# Editing a nanobody against a phage gp6-like connector protein

The target is a phage gp6-like head-tail connector protein from Eubacteriales, and the sequence used here may be just one domain of it. The site of interest is a mostly helical surface, with contributions from nearby loops.

Target sequence: MKVSEIEEMYLIDYLRLDDPEEAEKREIGIALVSAREYVKTYTGLSEEEIDQHEDITIAVCILVADMFENKSLYLDYKSKETNKTVEAILGMHSVNLI

The binder is a nanobody (VHH), a single antibody domain whose framework supports three loops, CDR1, CDR2 and CDR3.

Starting nanobody: QVQLVESGGGLVQAGGSLRLSCAASGFIDHIFLMNWFRRAPGKEREFVAAIMDPDGKTFYTDSVQGRFTISRDHAKNTVSLQMNSLRPEDTAVYYCAANTYYNRRGSEYWGQGTRVTVSA

In silico complex, binder last:
Amino acid sequence: MKVSEIEEMYLIDYLRLDDPEEAEKREIGIALVSAREYVKTYTGLSEEEIDQHEDITIAVCILVADMFENKSLYLDYKSKETNKTVEAILGMHSVNLI
Amino acid sequence: QVQLVESGGGLVQAGGSLRLSCAASGFIDHIFLMNWFRRAPGKEREFVAAIMDPDGKTFYTDSVQGRFTISRDHAKNTVSLQMNSLRPEDTAVYYCAANTYYNRRGSEYWGQGTRVTVSA
């Protein structure tokens, strides 16, 4: 599954939300957009290049969960330790190493 | 709250196969992702493979695609990594990891690792 193919319903199931409220659905949608932007900034890759690496989908899903947990939908992740799975995956694909 | 124990590592010749296993115990009902990482001597940790709930979707890093297969046995609470067509560059300590998500809280757990050595 590519990053561009991630659907809100998949994230609802992934987060194990039973019958989420409309506010929670909106939070998930915003978190998904934020996670995609974080990945682009971290890696320096285009959306098309990101879609060539399906392992990045795992990183996006974890980021959505983290943003949903904190109710923080902005790029202020640095107040919390980054998940080691996310760091390992994004680091392998980043062109921003200089 | 989650304990992970890897097994199945060892010495194998290039072109050979090996099957790693990871047994999960403790507070396992909310594991949504299980994955394998590896760390080669003097190198940083590399993602290898993952399997996700709810649908059992699998993911692989490019270098192992088509050679490695991750699988999960929910009845035994284990995840396995079947490694075929092994190469010397696959030599590493392999770690199992699990990610949980419960009551809007996420956690990440790691095993101790199992050594895989692939000889030329």

All the structures and outcomes here are model predictions, not experimental measurements. Residues are numbered sequentially along each chain, not by an antibody scheme. Each variant is made from the current lead and compared with it. At first that lead is the starting design, which has no reliable placement on the target.

## 1. E108R

What happens when the binder's CDR3 glutamate at 108 becomes arginine?

Prediction: E108R is predicted to weaken binding. The edit reverses a charge and lengthens the side chain, but neither design docks convincingly, so no particular contact can be blamed.

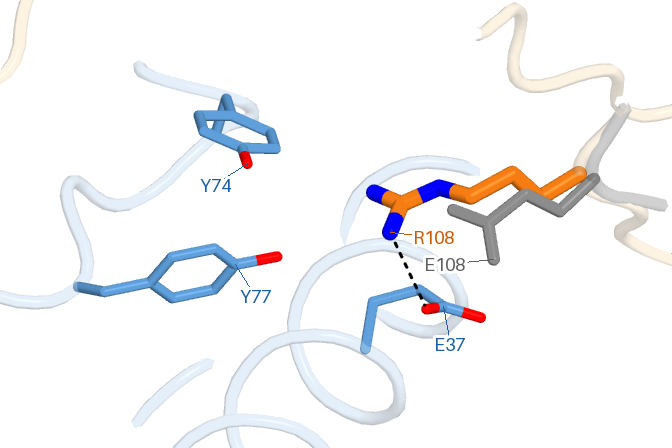
E108R near target E37, Y74 and Y77 (blue), with the old side chain in gray, the new one in orange and the old binder laid onto the new pose. Each close-up shows one of several predicted models, with close polar atoms joined by dashes; the text goes by what most predictions agree on, which may be fewer bonds.

## 2. F32Y/R104F

How does the binder fare with tyrosine at 32 in CDR1 and phenylalanine at 104 in CDR3?

Prediction: The pair is predicted to weaken binding. One edit adds a hydroxyl to a ring, and the other trades a positive charge for a hydrophobic ring. The pose stays uncertain, and their effects cannot be separated.

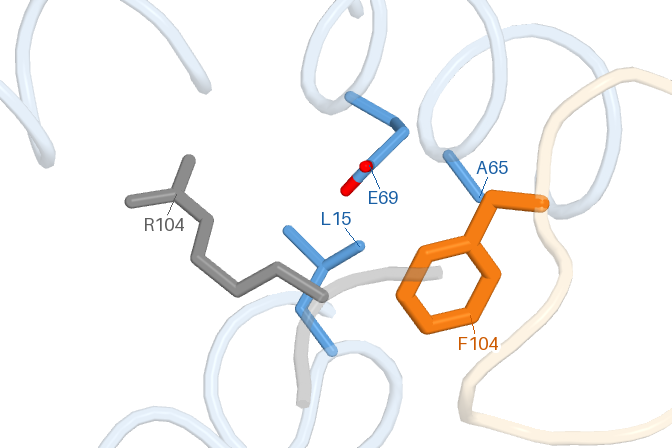
R104F near target L15, A65 and E69, with the old binder overlaid on the new pose.

## 3. P54G

What does glycine do in place of the CDR2 proline?

Prediction: Binding is predicted to weaken. Proline restrains a backbone and glycine frees it, so a looser loop or a lost side chain may be the cost. There is no dependable pose to check this against.

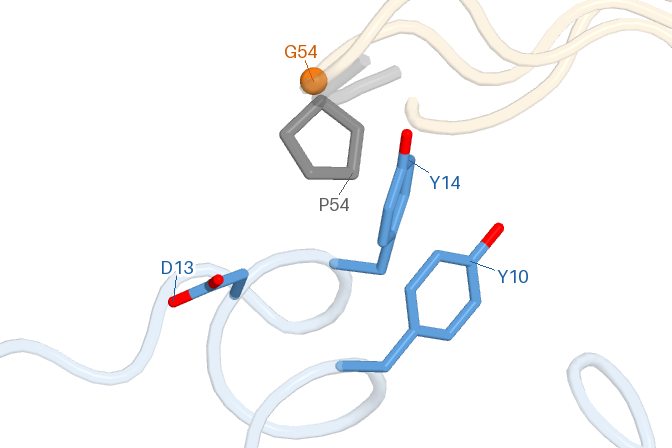
P54G beside target Y10, D13 and Y14.

## 4. F59Y/E108N

What follows from pairing tyrosine at 59 in CDR2 with asparagine at 108 in CDR3?

Prediction: Together, the edits are predicted to weaken binding. The ring gains a polar hydroxyl, while an acid becomes a shorter, neutral amide. With the docking unresolved, either edit or both could be responsible.

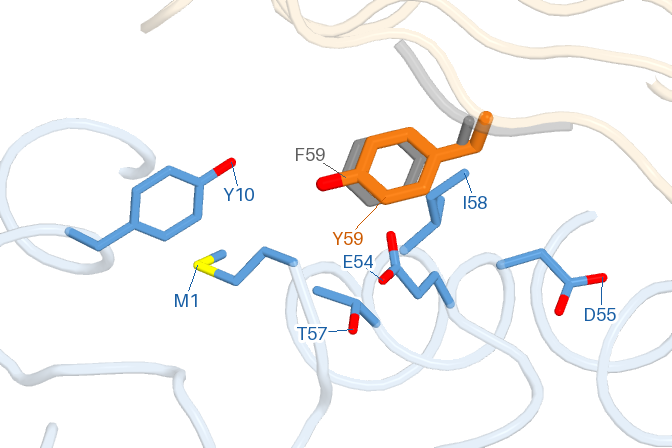
F59Y among target M1, Y10, E54, D55, T57 and I58.

## 5. I31L/E108P

How do leucine at 31 in CDR1 and proline at 108 in CDR3 compare with the originals?

Prediction: This variant is predicted to weaken binding. Leucine moves a hydrophobic branch, while proline removes a charge and a backbone hydrogen-bond donor. No trustworthy contacts show which change matters.

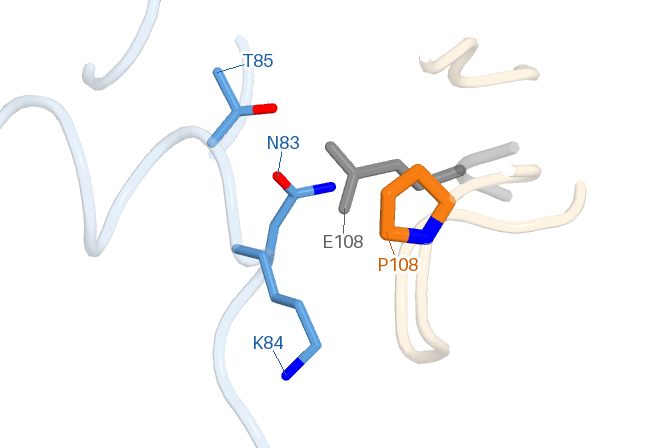
E108P beside target N83, K84 and T85.

## 6. F59L

What if the CDR2 phenylalanine at 59 becomes leucine?

Prediction: The swap is predicted to weaken binding. Leucine is hydrophobic but lacks the broad, flat ring, so size or shape may count here. The binder's placement remains unclear.

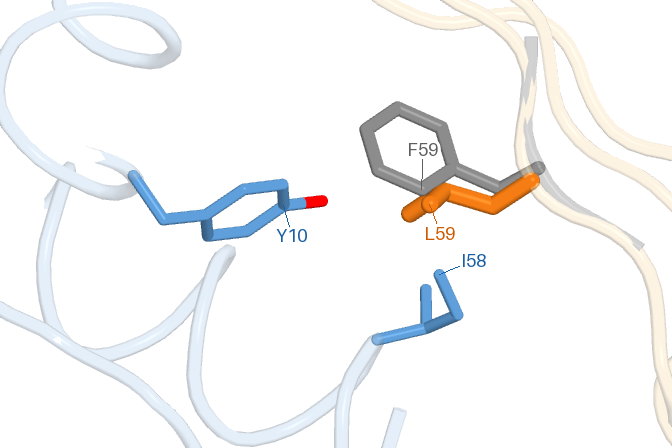
F59L near target Y10 and I58, with the old binder superimposed on the new pose.

## 7. F59D

How does aspartate fare at the same CDR2 position?

Prediction: F59D is predicted to weaken binding. A small acid replaces a large nonpolar ring, again without a settled pose. Taken with F59L, this suggests that phenylalanine offers something the smaller side chains lack.

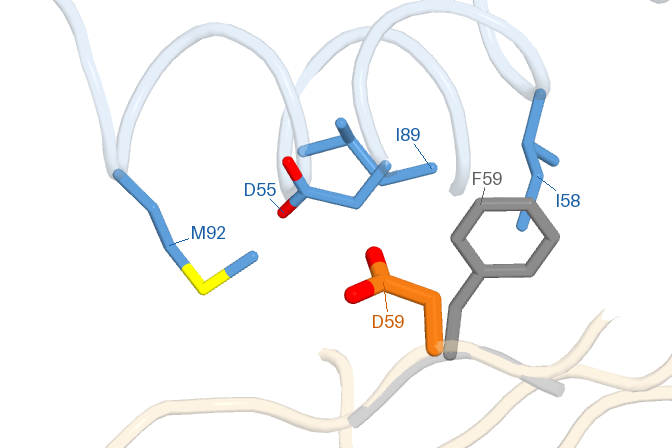
F59D near target D55, I58, I89 and M92, with the old binder laid onto the new pose.

## 8. E108Y

What does tyrosine do at position 108 of CDR3?

Prediction: It is predicted to weaken binding. The docking is too uncertain to explain why. Still, every variant that replaces this glutamate fares worse, which hints that its charge or shape is useful.

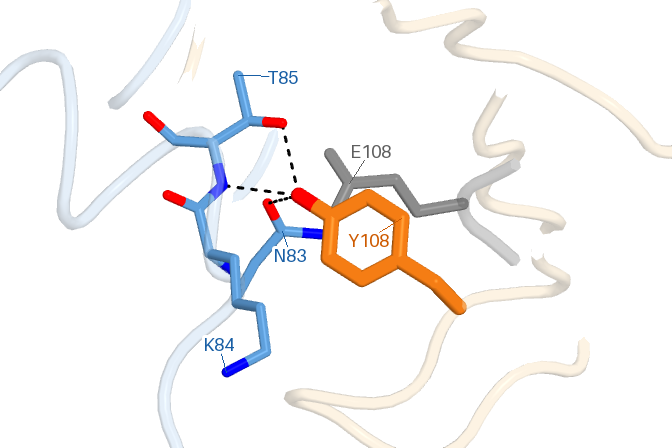
E108Y alongside target N83, K84 and T85.

## 9. R104Y

What happens when the CDR3 arginine at 104 becomes tyrosine?

Prediction: Binding is predicted to stay about the same, so the starting design remains the current lead. This variant does have interpretable contacts: binder Y104 hydrogen-bonds to target E24 and rests against target F68. A ring with a polar tip suits both partners, but brings no clear overall gain.

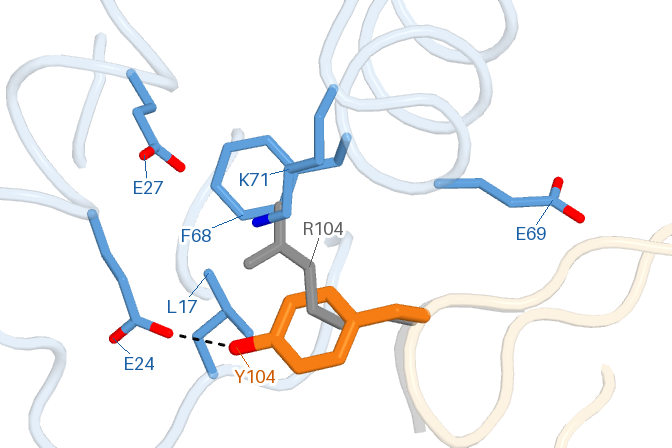
R104Y among target L17, E24, E27, F68, E69 and K71.

## 10. G106F

What comes of replacing the CDR3 glycine at 106 with phenylalanine?

Prediction: Predicted binding is essentially unchanged. A bulky ring now stands where there was no side chain, yet the binder still finds no well-defined position. The edit is not kept.

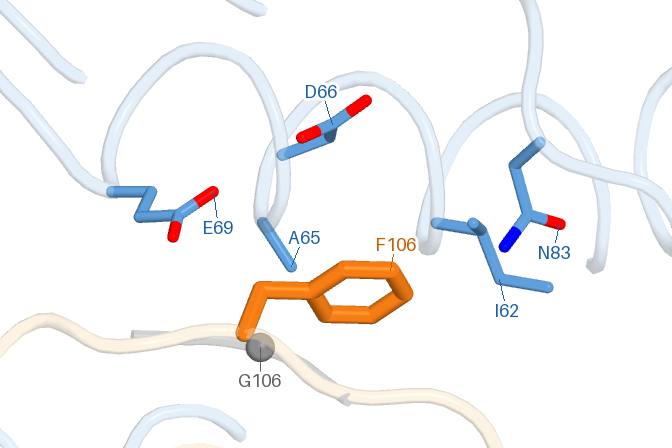
G106F near target I62, A65, D66, E69 and N83.

## 11. I31V

How does the binder respond to valine at 31 in CDR1?

Prediction: The edit is predicted to leave binding much as it is. Valine keeps isoleucine's branched, nonpolar character with one carbon fewer, which may explain the tolerance. The pose is still undetermined, and the current lead stays.

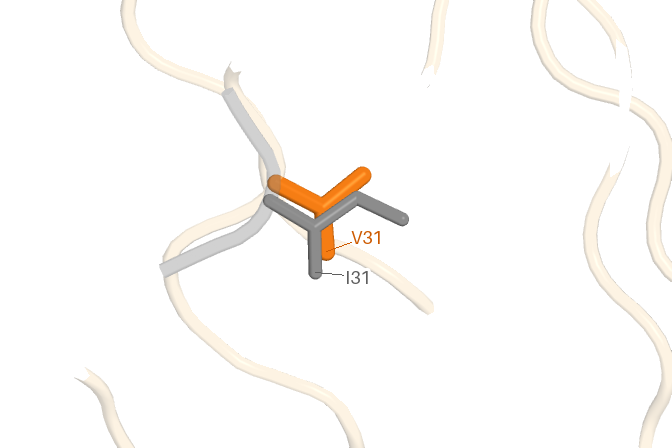
I31V, with no target residue close enough to draw.

## 12. G106V

What does valine do in place of the CDR3 glycine at 106?

Prediction: G106V is predicted to strengthen binding, and this variant becomes the current lead. Where the starting design has no reliable pose, binder V106 now packs against target A65 and D66. A compact, branched side chain may fit this helical surface and steady the loop in a way that neither glycine nor phenylalanine does.

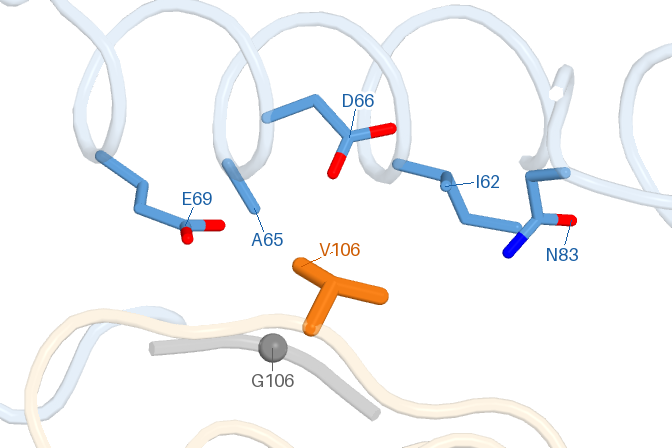
G106V near target I62, A65, D66, E69 and N83.

## 13. P54H/R105K

With G106V in place, what follows from histidine at 54 in CDR2 and lysine at 105 in CDR3?

Prediction: The pair is predicted to strengthen binding greatly, and both edits join the current lead. Binder P54 touches only target Y14, whereas H54 lies against Y10, D13 and Y14. Next door, binder D55 gains packing and a hydrogen bond with target Y10, although binder M52 loses contact with target C61.

Binder K105 still leans on target E69 but lacks the salt bridge that R105 makes. The contacts point toward the histidine ring, a good packing partner for tyrosines, but this variant cannot divide the credit.

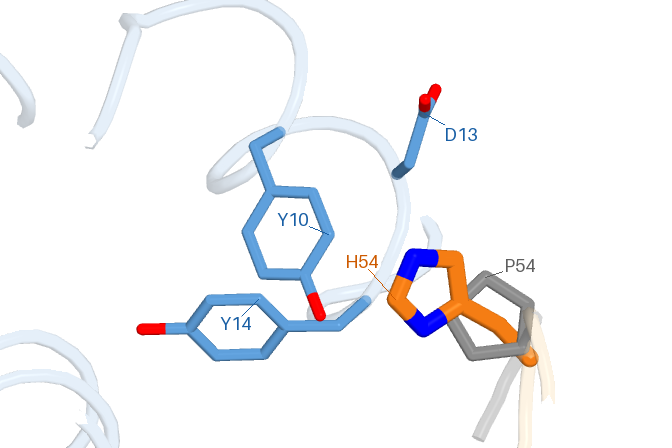
P54H beside target Y10, D13 and Y14.

## 14. F32I

What if the CDR1 phenylalanine at 32 becomes isoleucine?

Prediction: Binding is predicted to strengthen, and F32I is carried forward. Binder F32 contacts target Y14 and I62, while I32 keeps only Y14. Elsewhere, binder M52 regains target C61, binder T61 meets target M92, and a close approach of positive charges between binder R45 and target K84 disappears.

There are losses too: the backbone hydrogen bond from binder D29 to target R16, and the packing of binder L33 on target I58. The smaller side chain may let the whole interface settle better, since its own contacts do not explain the gain.

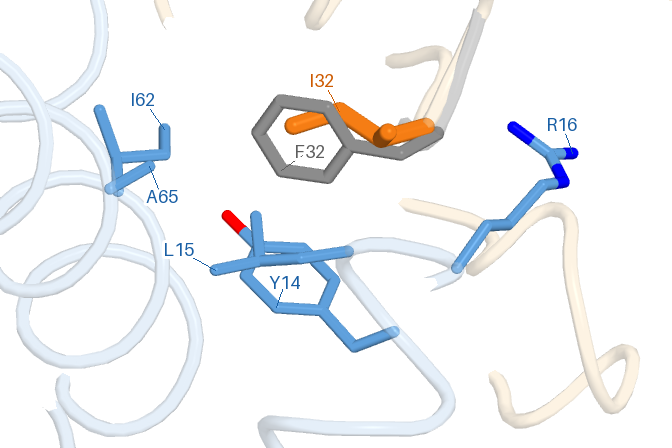
F32I among target Y14, L15, R16, I62 and A65.

## 15. H54G

How does glycine compare with histidine at 54 in CDR2?

Prediction: H54G is predicted to weaken binding sharply. Histidine's contacts with target Y10, D13 and Y14 vanish, and binder D55 stops packing against Y10. Binder M52 picks up Y10, binder D29 recovers its backbone bond to target R16, and binder D62 no longer crowds the like charge of target D55, but these changes do not compensate.

Glycine fares worse than both proline and histidine here. That suggests a need for a side chain against the target's tyrosines, and perhaps for a firmer loop.

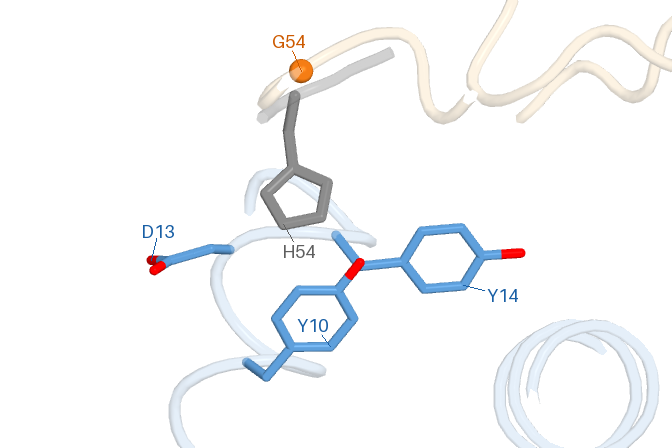
H54G beside target Y10, D13 and Y14.

## 16. D29R

What does reversing the charge at 29 in CDR1 do?

Prediction: Little change in binding is predicted, and the edit is not kept. Binder D29 only grazes target R16, and R29 has no lasting partner. Binder E108 gains a hydrogen bond to target N83, without clear benefit. Position 29 probably lies too near the rim for its charge to matter much.

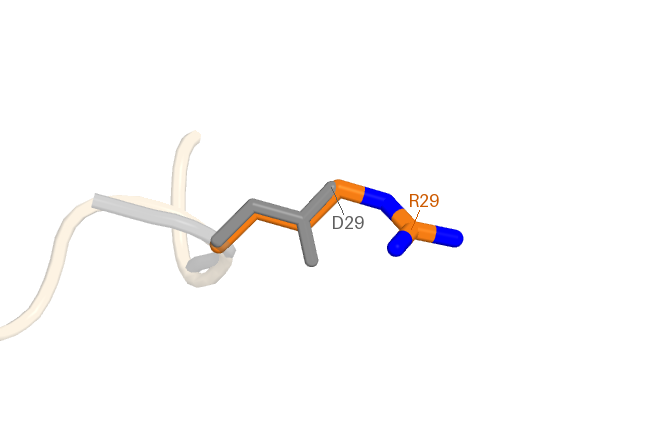
D29R, with no target residue near enough to show.

## 17. R104L

How does leucine fare in place of the CDR3 arginine at 104?

Prediction: Leucine is predicted to weaken binding. Binder R104 forms a salt bridge with target E27, packs against target F68 and hydrogen-bonds to its backbone, despite lying near the positive target K71. L104 merely rests on target E69.

Elsewhere, binder K57 reaches target M1 and binder E108 bonds to target N83, but binder T61 leaves target M92 and binder R45 nears the like charge of target K84. Since tyrosine is tolerated in the starting design, this position may need a long side chain that can both pack and hydrogen-bond.

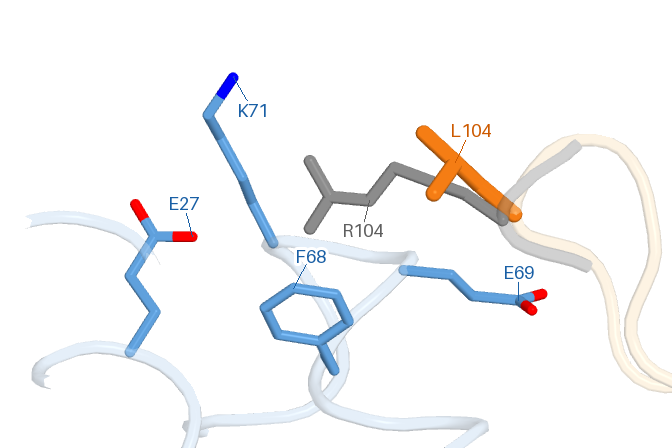
R104L among target E27, F68, E69 and K71.

## 18. I31D

What happens with aspartate at 31 in CDR1?

Prediction: The edit is predicted to weaken binding. Binder I31 makes a backbone hydrogen bond to target R16, while D31 holds no stable contact, even though its charge complements arginine. Binder N99 gains a hydrogen bond to target T85, and binder R45 loses its packing on target K84. A branched nonpolar residue, isoleucine or valine, may help position this stretch of backbone.

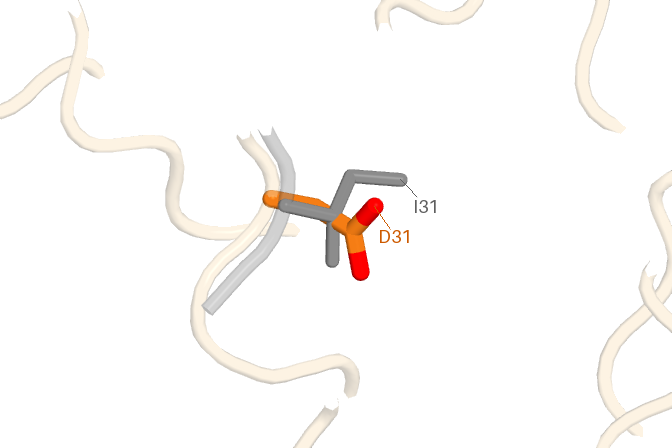
I31D, with no target residue within drawing distance.

## 19. V106I

What does one more carbon do at position 106 of CDR3?

Prediction: Binding is predicted to hold roughly level, so valine stays. Binder V106 touches target A65 and makes a backbone hydrogen bond to target E69. I106 spreads over target I62, A65 and D66 but lacks that bond. Target I58 gains binder L33 as a partner and loses binder M52, while binder T61 parts from target M92. The gains and losses appear to cancel.

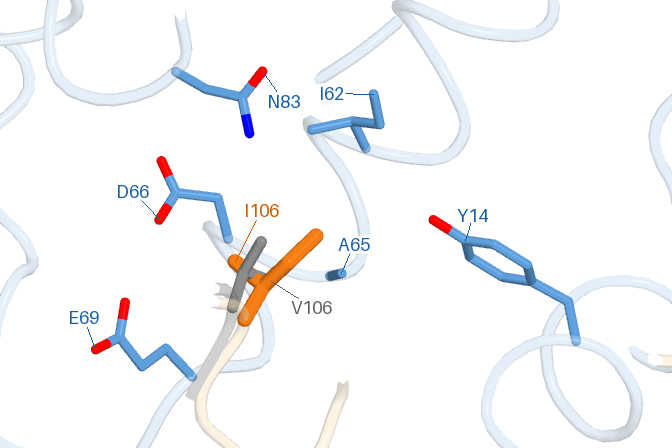
V106I near target Y14, I62, A65, D66, E69 and N83.

## The final design

The best design overall is variant 14, which carries F32I/P54H/R105K/G106V. It is predicted to bind far more strongly than the starting design, with moderate confidence in the modelled interface.

Final nanobody: QVQLVESGGGLVQAGGSLRLSCAASGFIDHIILMNWFRRAPGKEREFVAAIMDHDGKTFYTDSVQGRFTISRDHAKNTVSLQMNSLRPEDTAVYYCAANTYYNRKVSEYWGQGTRVTVSA

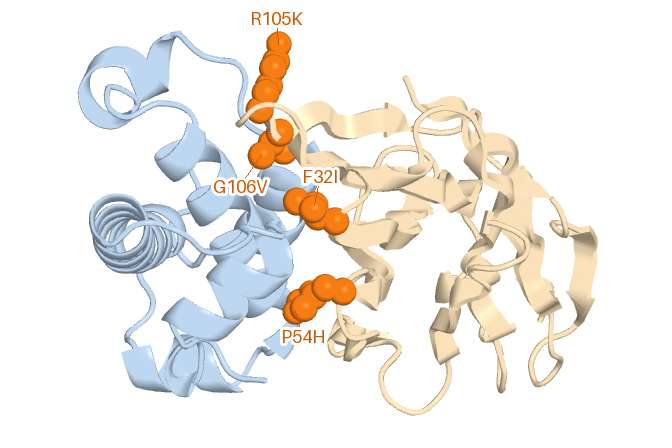
The whole final complex, with the target in pale blue, the binder in pale orange and the side chains that differ from the start as orange spheres.

## What this target wants from a binder

The predictions favor covering target Y10 and Y14. Histidine at binder position 54 packs against both, supported by binder I32, M52 and D55. Its advantage over proline is seen only together with R105K. Phenylalanine is favored at binder position 59, where it lies against target M1, T57 and I58.

In CDR3, the predictions favor valine or isoleucine at 106, against target A65. Position 104 suits a long side chain with a polar end, arginine or possibly tyrosine, which can rest on target F68 and reach a nearby acid. Glutamate is preferred at 108, where it hydrogen-bonds to target K84 and T85 in the final model. The binder's framework also contributes, with F37 and F47 packing around target T85, though no variant tests these positions.

The predictions argue against glycine at binder position 54, aspartate at 31, leucine or aspartate at 59, leucine at 104, and arginine or tyrosine at 108. They also favor judging an edit by the whole interface, since a side chain that touches more of the target does not always improve predicted binding.